# Tuning a minibinder against a RidA family protein

The target was a RidA family protein from *Nocardioides eburneiflavus*: MASASHDGVVWACGQVPRRADGSVPDSIEDQVQVALDNLESVLTDAGSSLALLLKVTVFLADLEEFGAYDAAYCTRLAGVPLPPRTTVQVAGFRGDKRIEIDAVAAVGKT

The starting design was a 93-residue minibinder: SVEFKSVSASASVELFEDDDDLIGTLFLSLEGEDKDGNIYRDAFSVPFFIPDDDDGDEESVRVKIAQDFAGNTMFFDTLIDKNGNVVELSMRS

Co-folded model of the target and the binder:
Amino acid sequence: MASASHDGVVWACGQVPRRADGSVPDSIEDQVQVALDNLESVLTDAGSSLALLLKVTVFLADLEEFGAYDAAYCTRLAGVPLPPRTTVQVAGFRGDKRIEIDAVAAVGKT
Amino acid sequence: SVEFKSVSASASVELFEDDDDLIGTLFLSLEGEDKDGNIYRDAFSVPFFIPDDDDGDEESVRVKIAQDFAGNTMFFDTLIDKNGNVVELSMRS
């Protein structure tokens, strides 16, 4: 869980759906929730938040799951502006992960 | 979301080697026109890699993308050969 910032912009490392105990949820919906919780933690530690997202890139193991992932994504981000988003299907992830979420955000000033 | 009367897309690829891997960037641009003649444009890129696989002489990589565009989700299915040529490109909403 690392980030870098420069000139009021945070570049967060891709967040996987791993809980603090190392477990990964079964469903894609729960994986989205955990990955976004992890992203929120990284952004908050960097002086940002989910409300300050500038761009999101999602790596998805199976684009047929877009509908389910998108619904969970939009639910978790309800009430904040949705940033530009690109989703790309990848060959897969190690283990039972099915998603990874990268983000760029603004640092929270005023 | 915008209802388009026409939408078009183009793709290009840049390849480079990094040690054991062949790494690429797929560049996509798209343009939509609504019924009133308003033009919407987007351009974005995604990384991909071509695995060093000994199972066949010709490796192609399929890159599937969903892009938010003017309140729509645009789905791309792109086939890229080992030389970086885009040999298939399809787009749907």

The site centred on a target strand running from Arg85 to Gln89. Strand 4 of the binder paired with it, Lys64, Ala66 and Asp68 forming backbone hydrogen bonds to target Gln89, Thr87 and Arg85, respectively. Binder Phe44 and Gln67 met target Thr86, while binder Val46 and Ile65 covered target Val88. Binder Ala66, Thr73 and Phe75 gathered around Phe66 on a target helix, with Phe75 also reaching Leu63 in a target loop.

All structures and outcomes here are computed predictions, untested by experiment. Each mutant was built from and compared with the best design so far, called the reference.

## The paired strands and their flanks

With Val63→Ala + Lys64→Val + Asp68→Gly engineered in, the binder was predicted to be a far looser partner. In strand 4, Val63 had only grazed target Val88, but Lys64 had lain against target Gln89 and Asp68 had formed a salt bridge with target Arg85. The mutant could not be placed reliably. Glycine removes the charge and favors strands poorly, a plausible cause, although the substitutions were not separated.

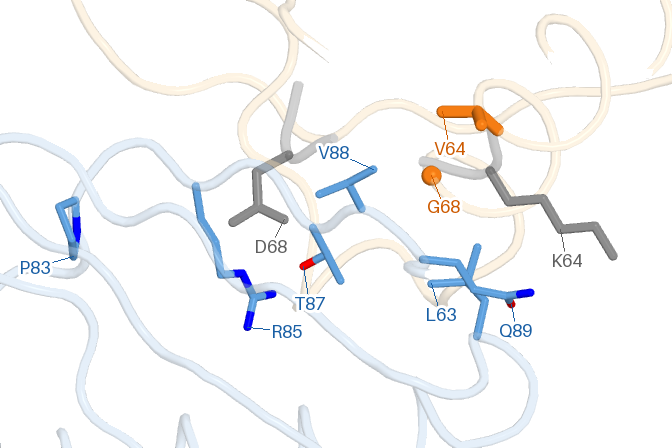
Lys64→Val + Asp68→Gly overlaid on the reference pose near target Arg85 and Gln89, with old side chains gray, new ones orange and target residues blue. Dashes in these pictures mark polar contacts in a single prediction; the discussion ignores those that don't recur across predictions.

According to the structural model, Phe44→Asn decreased binding. The ring on strand 3 had rested on target Thr86, whereas asparagine only brushed target Lys55 and Thr86. Binder Gln67 gained a hydrogen bond to the backbone of target Arg85, apparently too little to repay the lost nonpolar contact.

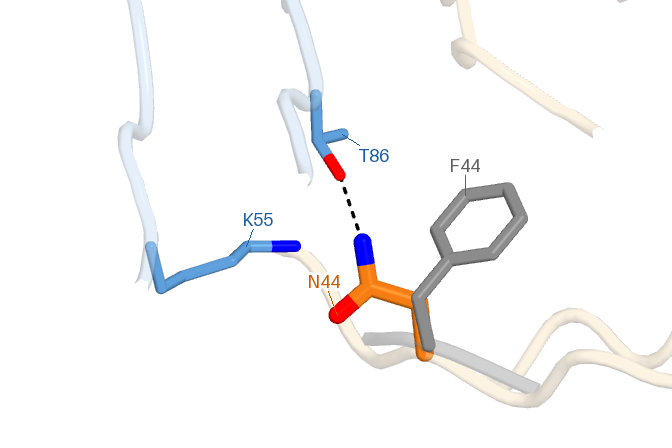
Phe44→Asn beside target Lys55 and Thr86.

When it came to Thr73→Tyr, predicted binding got better. Threonine on strand 5 had touched target Phe66. Tyrosine kept that contact and also reached target Asp70, lying against it and forming a hydrogen bond. Its long, hydroxyl-tipped ring probably suited this helix, where aromatic and acidic groups sit together. This mutant became the reference.

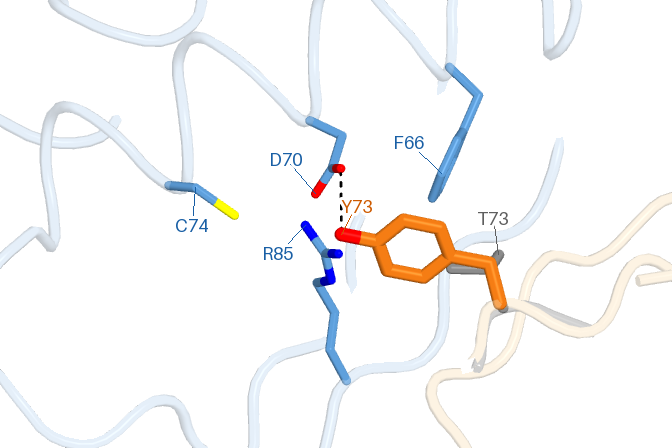
Thr73→Tyr beside target Phe66 and Asp70.

## Around target Arg85, Thr86 and Thr87

Gln67→His appeared to impair modelled binding severely. Like glutamine, histidine at this strand 4 position contacted target Thr86 and hydrogen-bonded to it. Its binder neighbour Asp68, however, lost both its packing and its salt bridge with target Arg85. The stiffer ring may have preserved its own contacts at the expense of those next door.

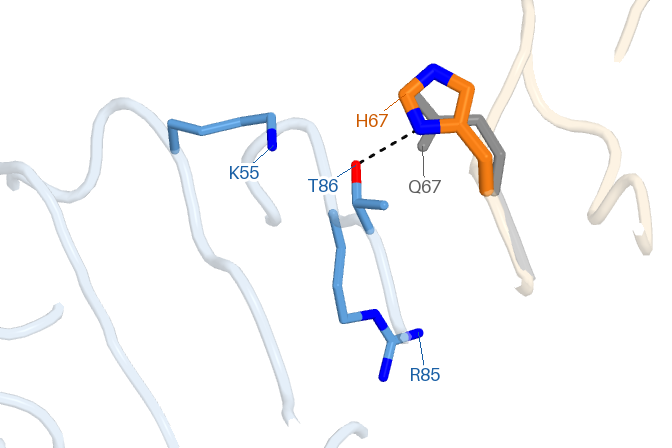
Gln67→His with target Lys55, Arg85 and Thr86.

Once Ala66→Leu + Asp68→Leu + Phe75→Leu was introduced, the target was expected to find the binder a much looser partner. Binder Ala66 and Phe75 had both touched target Phe66, and no dependable arrangement emerged for the mutant. Leucine could not replace the salt bridge to target Arg85, and it may also have fitted poorly against the helix.

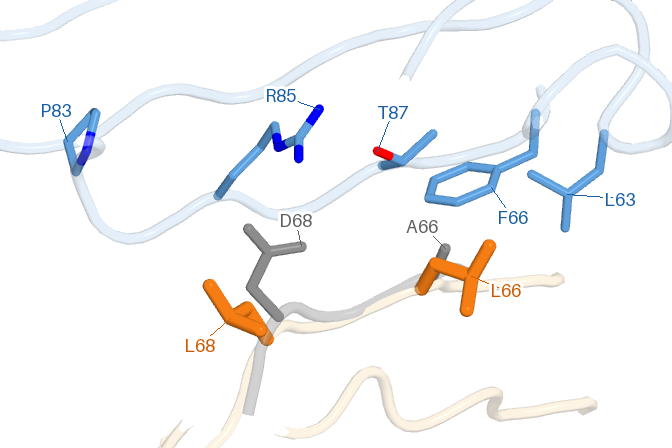
Ala66→Leu + Asp68→Leu near target Phe66, Arg85 and Thr87.

The model indicated that Phe44→Tyr + Ala66→Gln + Asp68→Val greatly decreased binding. The original side chains had met target Thr86, Phe66 and Arg85, respectively, but the mutant's position was uncertain. Two nonpolar contacts received polar groups while a charged contact lost its charge, and any of these could have contributed.

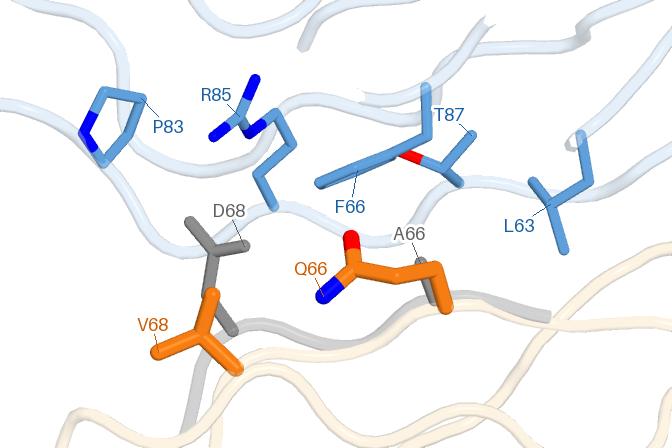
Ala66→Gln + Asp68→Val near target Phe66, Arg85 and Thr87.

As for Asp68→Asn, computed binding got worse. Asparagine is about the size of aspartate but neutral, and it barely reached target Arg85, losing the salt bridge and the backbone hydrogen bond. A new contact between binder Pro47 and target Phe59 did not compensate. The charge therefore seemed to help fasten this end of the strand pair.

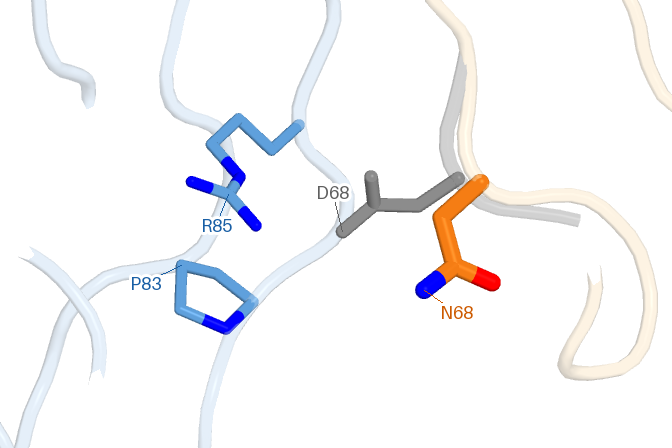
Asp68→Asn beside target Pro83 and Arg85.

## Along the sheet toward target Val88 and Gln89

Ile65→Val + Gln67→Met + Ala70→Pro appeared to weaken predicted binding sharply. Binder Ile65 had covered target Val88 and Gln67 had hydrogen-bonded to target Thr86, while Ala70, in a binder loop, had no steady partner. No trustworthy complex resulted. Valine offers less surface, methionine lacks the amide and proline restricts the backbone, but their effects could not be told apart.

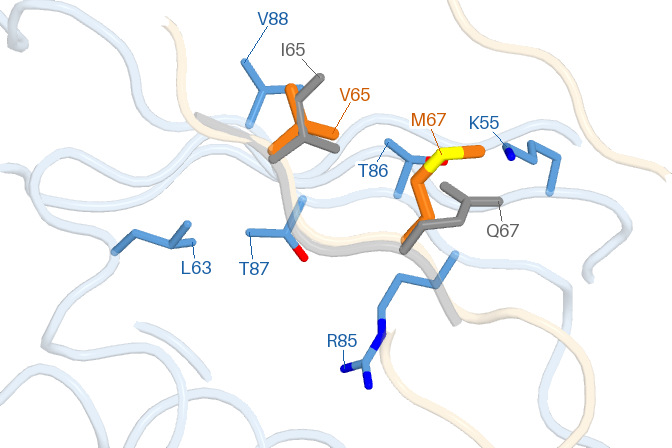
Ile65→Val + Gln67→Met near target Thr86 and Val88.

Building in Lys64→Arg + Ala66→Asn + Gln67→His gave a far looser predicted partner. These strand 4 positions had engaged target Gln89, Phe66, Thr87 and Thr86, and the mutant found no convincing placement. Histidine alone had already been very costly, so the result said little about arginine or asparagine.

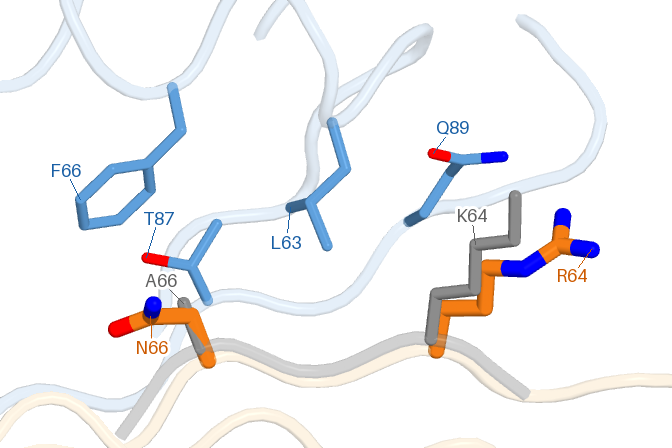
Lys64→Arg + Ala66→Asn near target Phe66, Thr87 and Gln89.

In the structural model, Phe44→Tyr alone decreased binding greatly. Unlike phenylalanine, tyrosine held no steady contact with target Thr86, and binder Asp68 lost its salt bridge. Binder Pro47 gained contact with target Phe59, and binder Gln67 bonded to the backbone of target Arg85, without rescuing the design. The added hydroxyl may have been hard to accommodate where the plain ring had fitted.

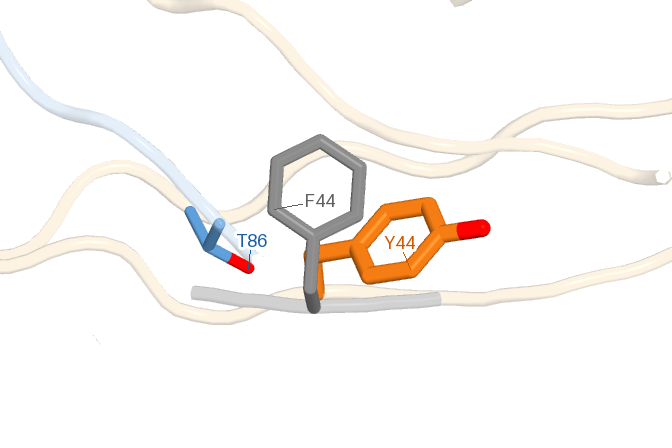
Phe44→Tyr beside target Thr86.

In the case of Phe44→Leu + Lys64→Ala + Tyr73→Ala, predicted binding got much worse. Binder Leu44 only skimmed target Thr86. Ala64 kept its backbone bond to target Gln89 but no longer packed against it, and Ala73 retained target Phe66 while losing Asp70. Smaller side chains thus thinned the interface in three places, suggesting that backbone pairing needed their support.

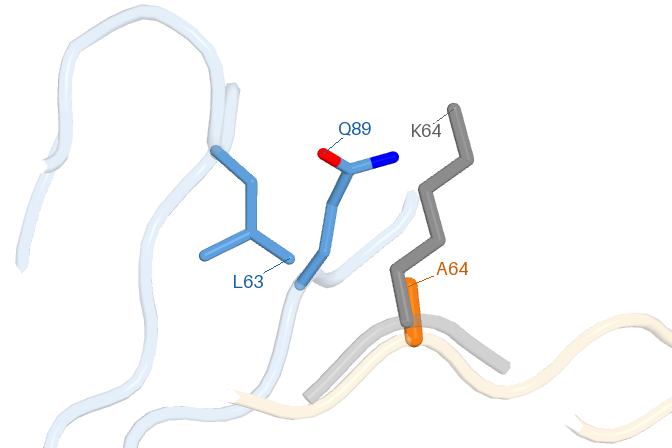
Lys64→Ala near target Leu63 and Gln89.

## Where the sheet meets the target helix

Val46→Tyr + Lys64→Leu + Ala66→Arg appeared to impair computed binding heavily. Compact binder residues Val46 and Ala66 had sat against target Val88 and Phe66, with Lys64 against target Gln89. The new contacts could not be established. Crowding by tyrosine or arginine was a possible explanation.

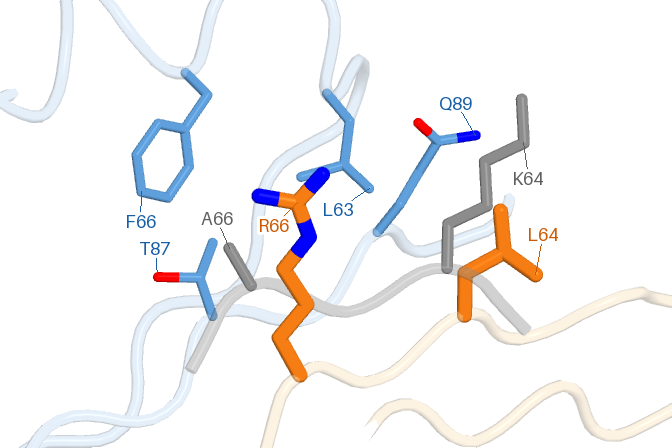
Lys64→Leu + Ala66→Arg near target Phe66, Thr87 and Gln89.

Carrying Ala66→Leu + Asp68→Ser + Tyr73→Ser, the binder was expected to be a much looser partner. No reliable complex was obtained. The short, neutral serines were unlikely to reproduce the bonds to target Arg85 and Asp70, while leucine added bulk beside target Phe66. The share of each substitution remained unknown.

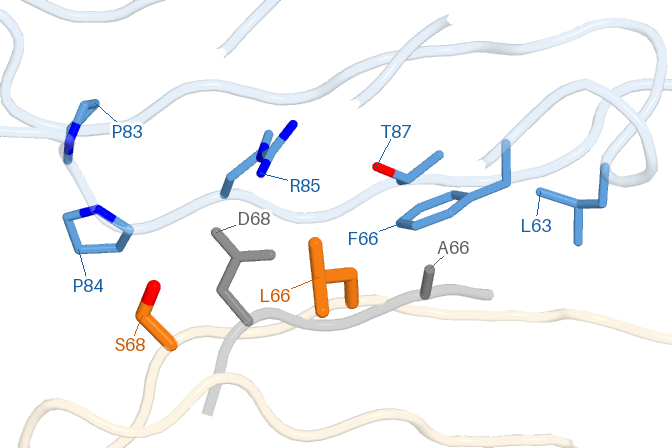
Ala66→Leu + Asp68→Ser near target Phe66, Arg85 and Thr87.

According to the model, Ala66→Thr + Gln67→Glu + Phe75→Trp increased binding. Binder Thr66 preserved alanine's contact with target Phe66 and its backbone bond to Thr87, and Glu67 preserved glutamine's packing and hydrogen bond with target Thr86. On strand 5, Phe75 had touched only target Phe66 in the reference, whereas Trp75 spanned both Leu63 and Phe66. Binder Pro47 also settled against target Phe59.

The broader ring, threonine's preference for strands and an added negative charge near target Lys55 and Arg85 might each have helped, but none was tested alone. All three substitutions joined Tyr73 in the new reference.

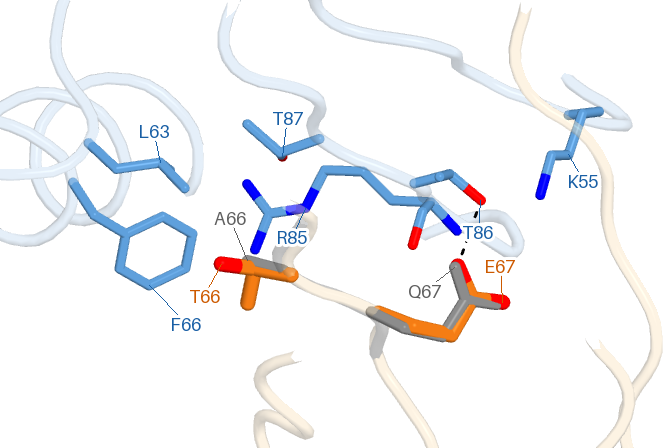
Ala66→Thr + Gln67→Glu near target Lys55, Phe66, Thr86 and Thr87.

## The two ends of the strand pair

When it came to Asp68→Glu, modelled binding got worse. Glutamate retained the backbone bond, packing and salt bridge with target Arg85, but its longer side chain brought negative charge close to target Asp70. Repulsion was the likely cost. Together with the asparagine mutant, this suggested that both charge and length mattered here.

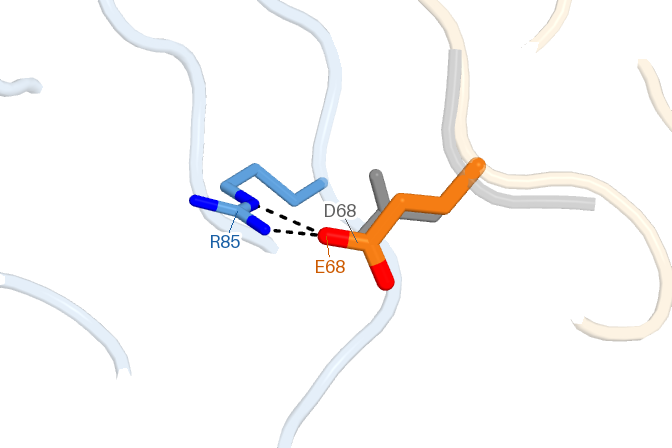
Asp68→Glu beside target Arg85.

Pro47→Arg + Lys64→Ala + Thr66→Ala appeared to reduce predicted binding steeply. Pro47 on strand 3 had rested on target Phe59, and binder Lys64 and Thr66 had paired with the target strand, Thr66 also touching target Phe66. The mutant had no well-defined position. Alanine can still form backbone bonds, so lost packing or an arginine near a positively charged surface may have been responsible.

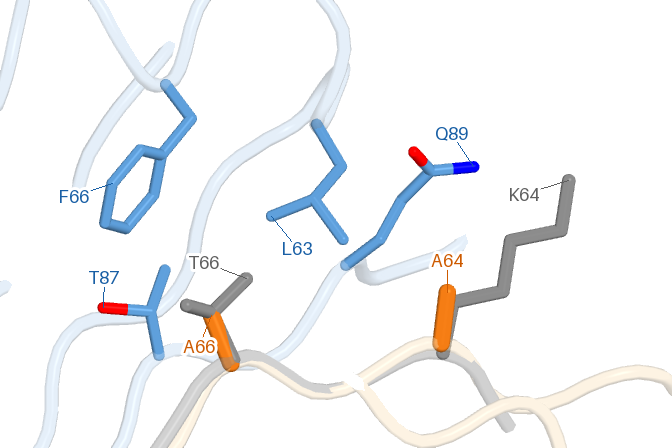
Thr66→Ala + Lys64→Ala near target Phe66, Thr87 and Gln89.

## The whole interface

The best design carried Ala66→Thr + Gln67→Glu + Thr73→Tyr + Phe75→Trp. It had a confidently modelled interface and was predicted to bind far better than the starting design.

Its sequence was: SVEFKSVSASASVELFEDDDDLIGTLFLSLEGEDKDGNIYRDAFSVPFFIPDDDDGDEESVRVKITEDFAGNYMWFDTLIDKNGNVVELSMRS

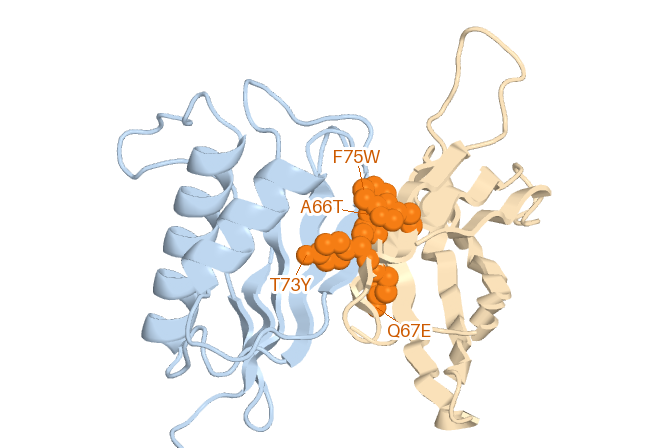
The final complex, with the target pale blue, the binder pale orange and the side chains that differ from the start as orange spheres.

The predictions favored a binder that pairs with the target strand through the backbone at positions 64, 66 and 68, supported by side chains on both faces. Single substitutions gave the clearest preferences: a plain aromatic ring at 44 against target Thr86, a short acid at 68 for target Arg85, and tyrosine at 73 to reach target Phe66 and Asp70. Compact Thr66, hydrogen-bonding Glu67 and broad Trp75 were favored in the binder as a group. Nonpolar binder residues Val46, Ile65 and Pro47 covered target Val88 and Phe59, though none was varied alone.

The predictions disfavored asparagine or tyrosine at binder position 44, histidine at 67, and neutralizing or lengthening Asp68. Side chains larger than threonine at binder position 66 also deserve caution, although they appeared only alongside other substitutions.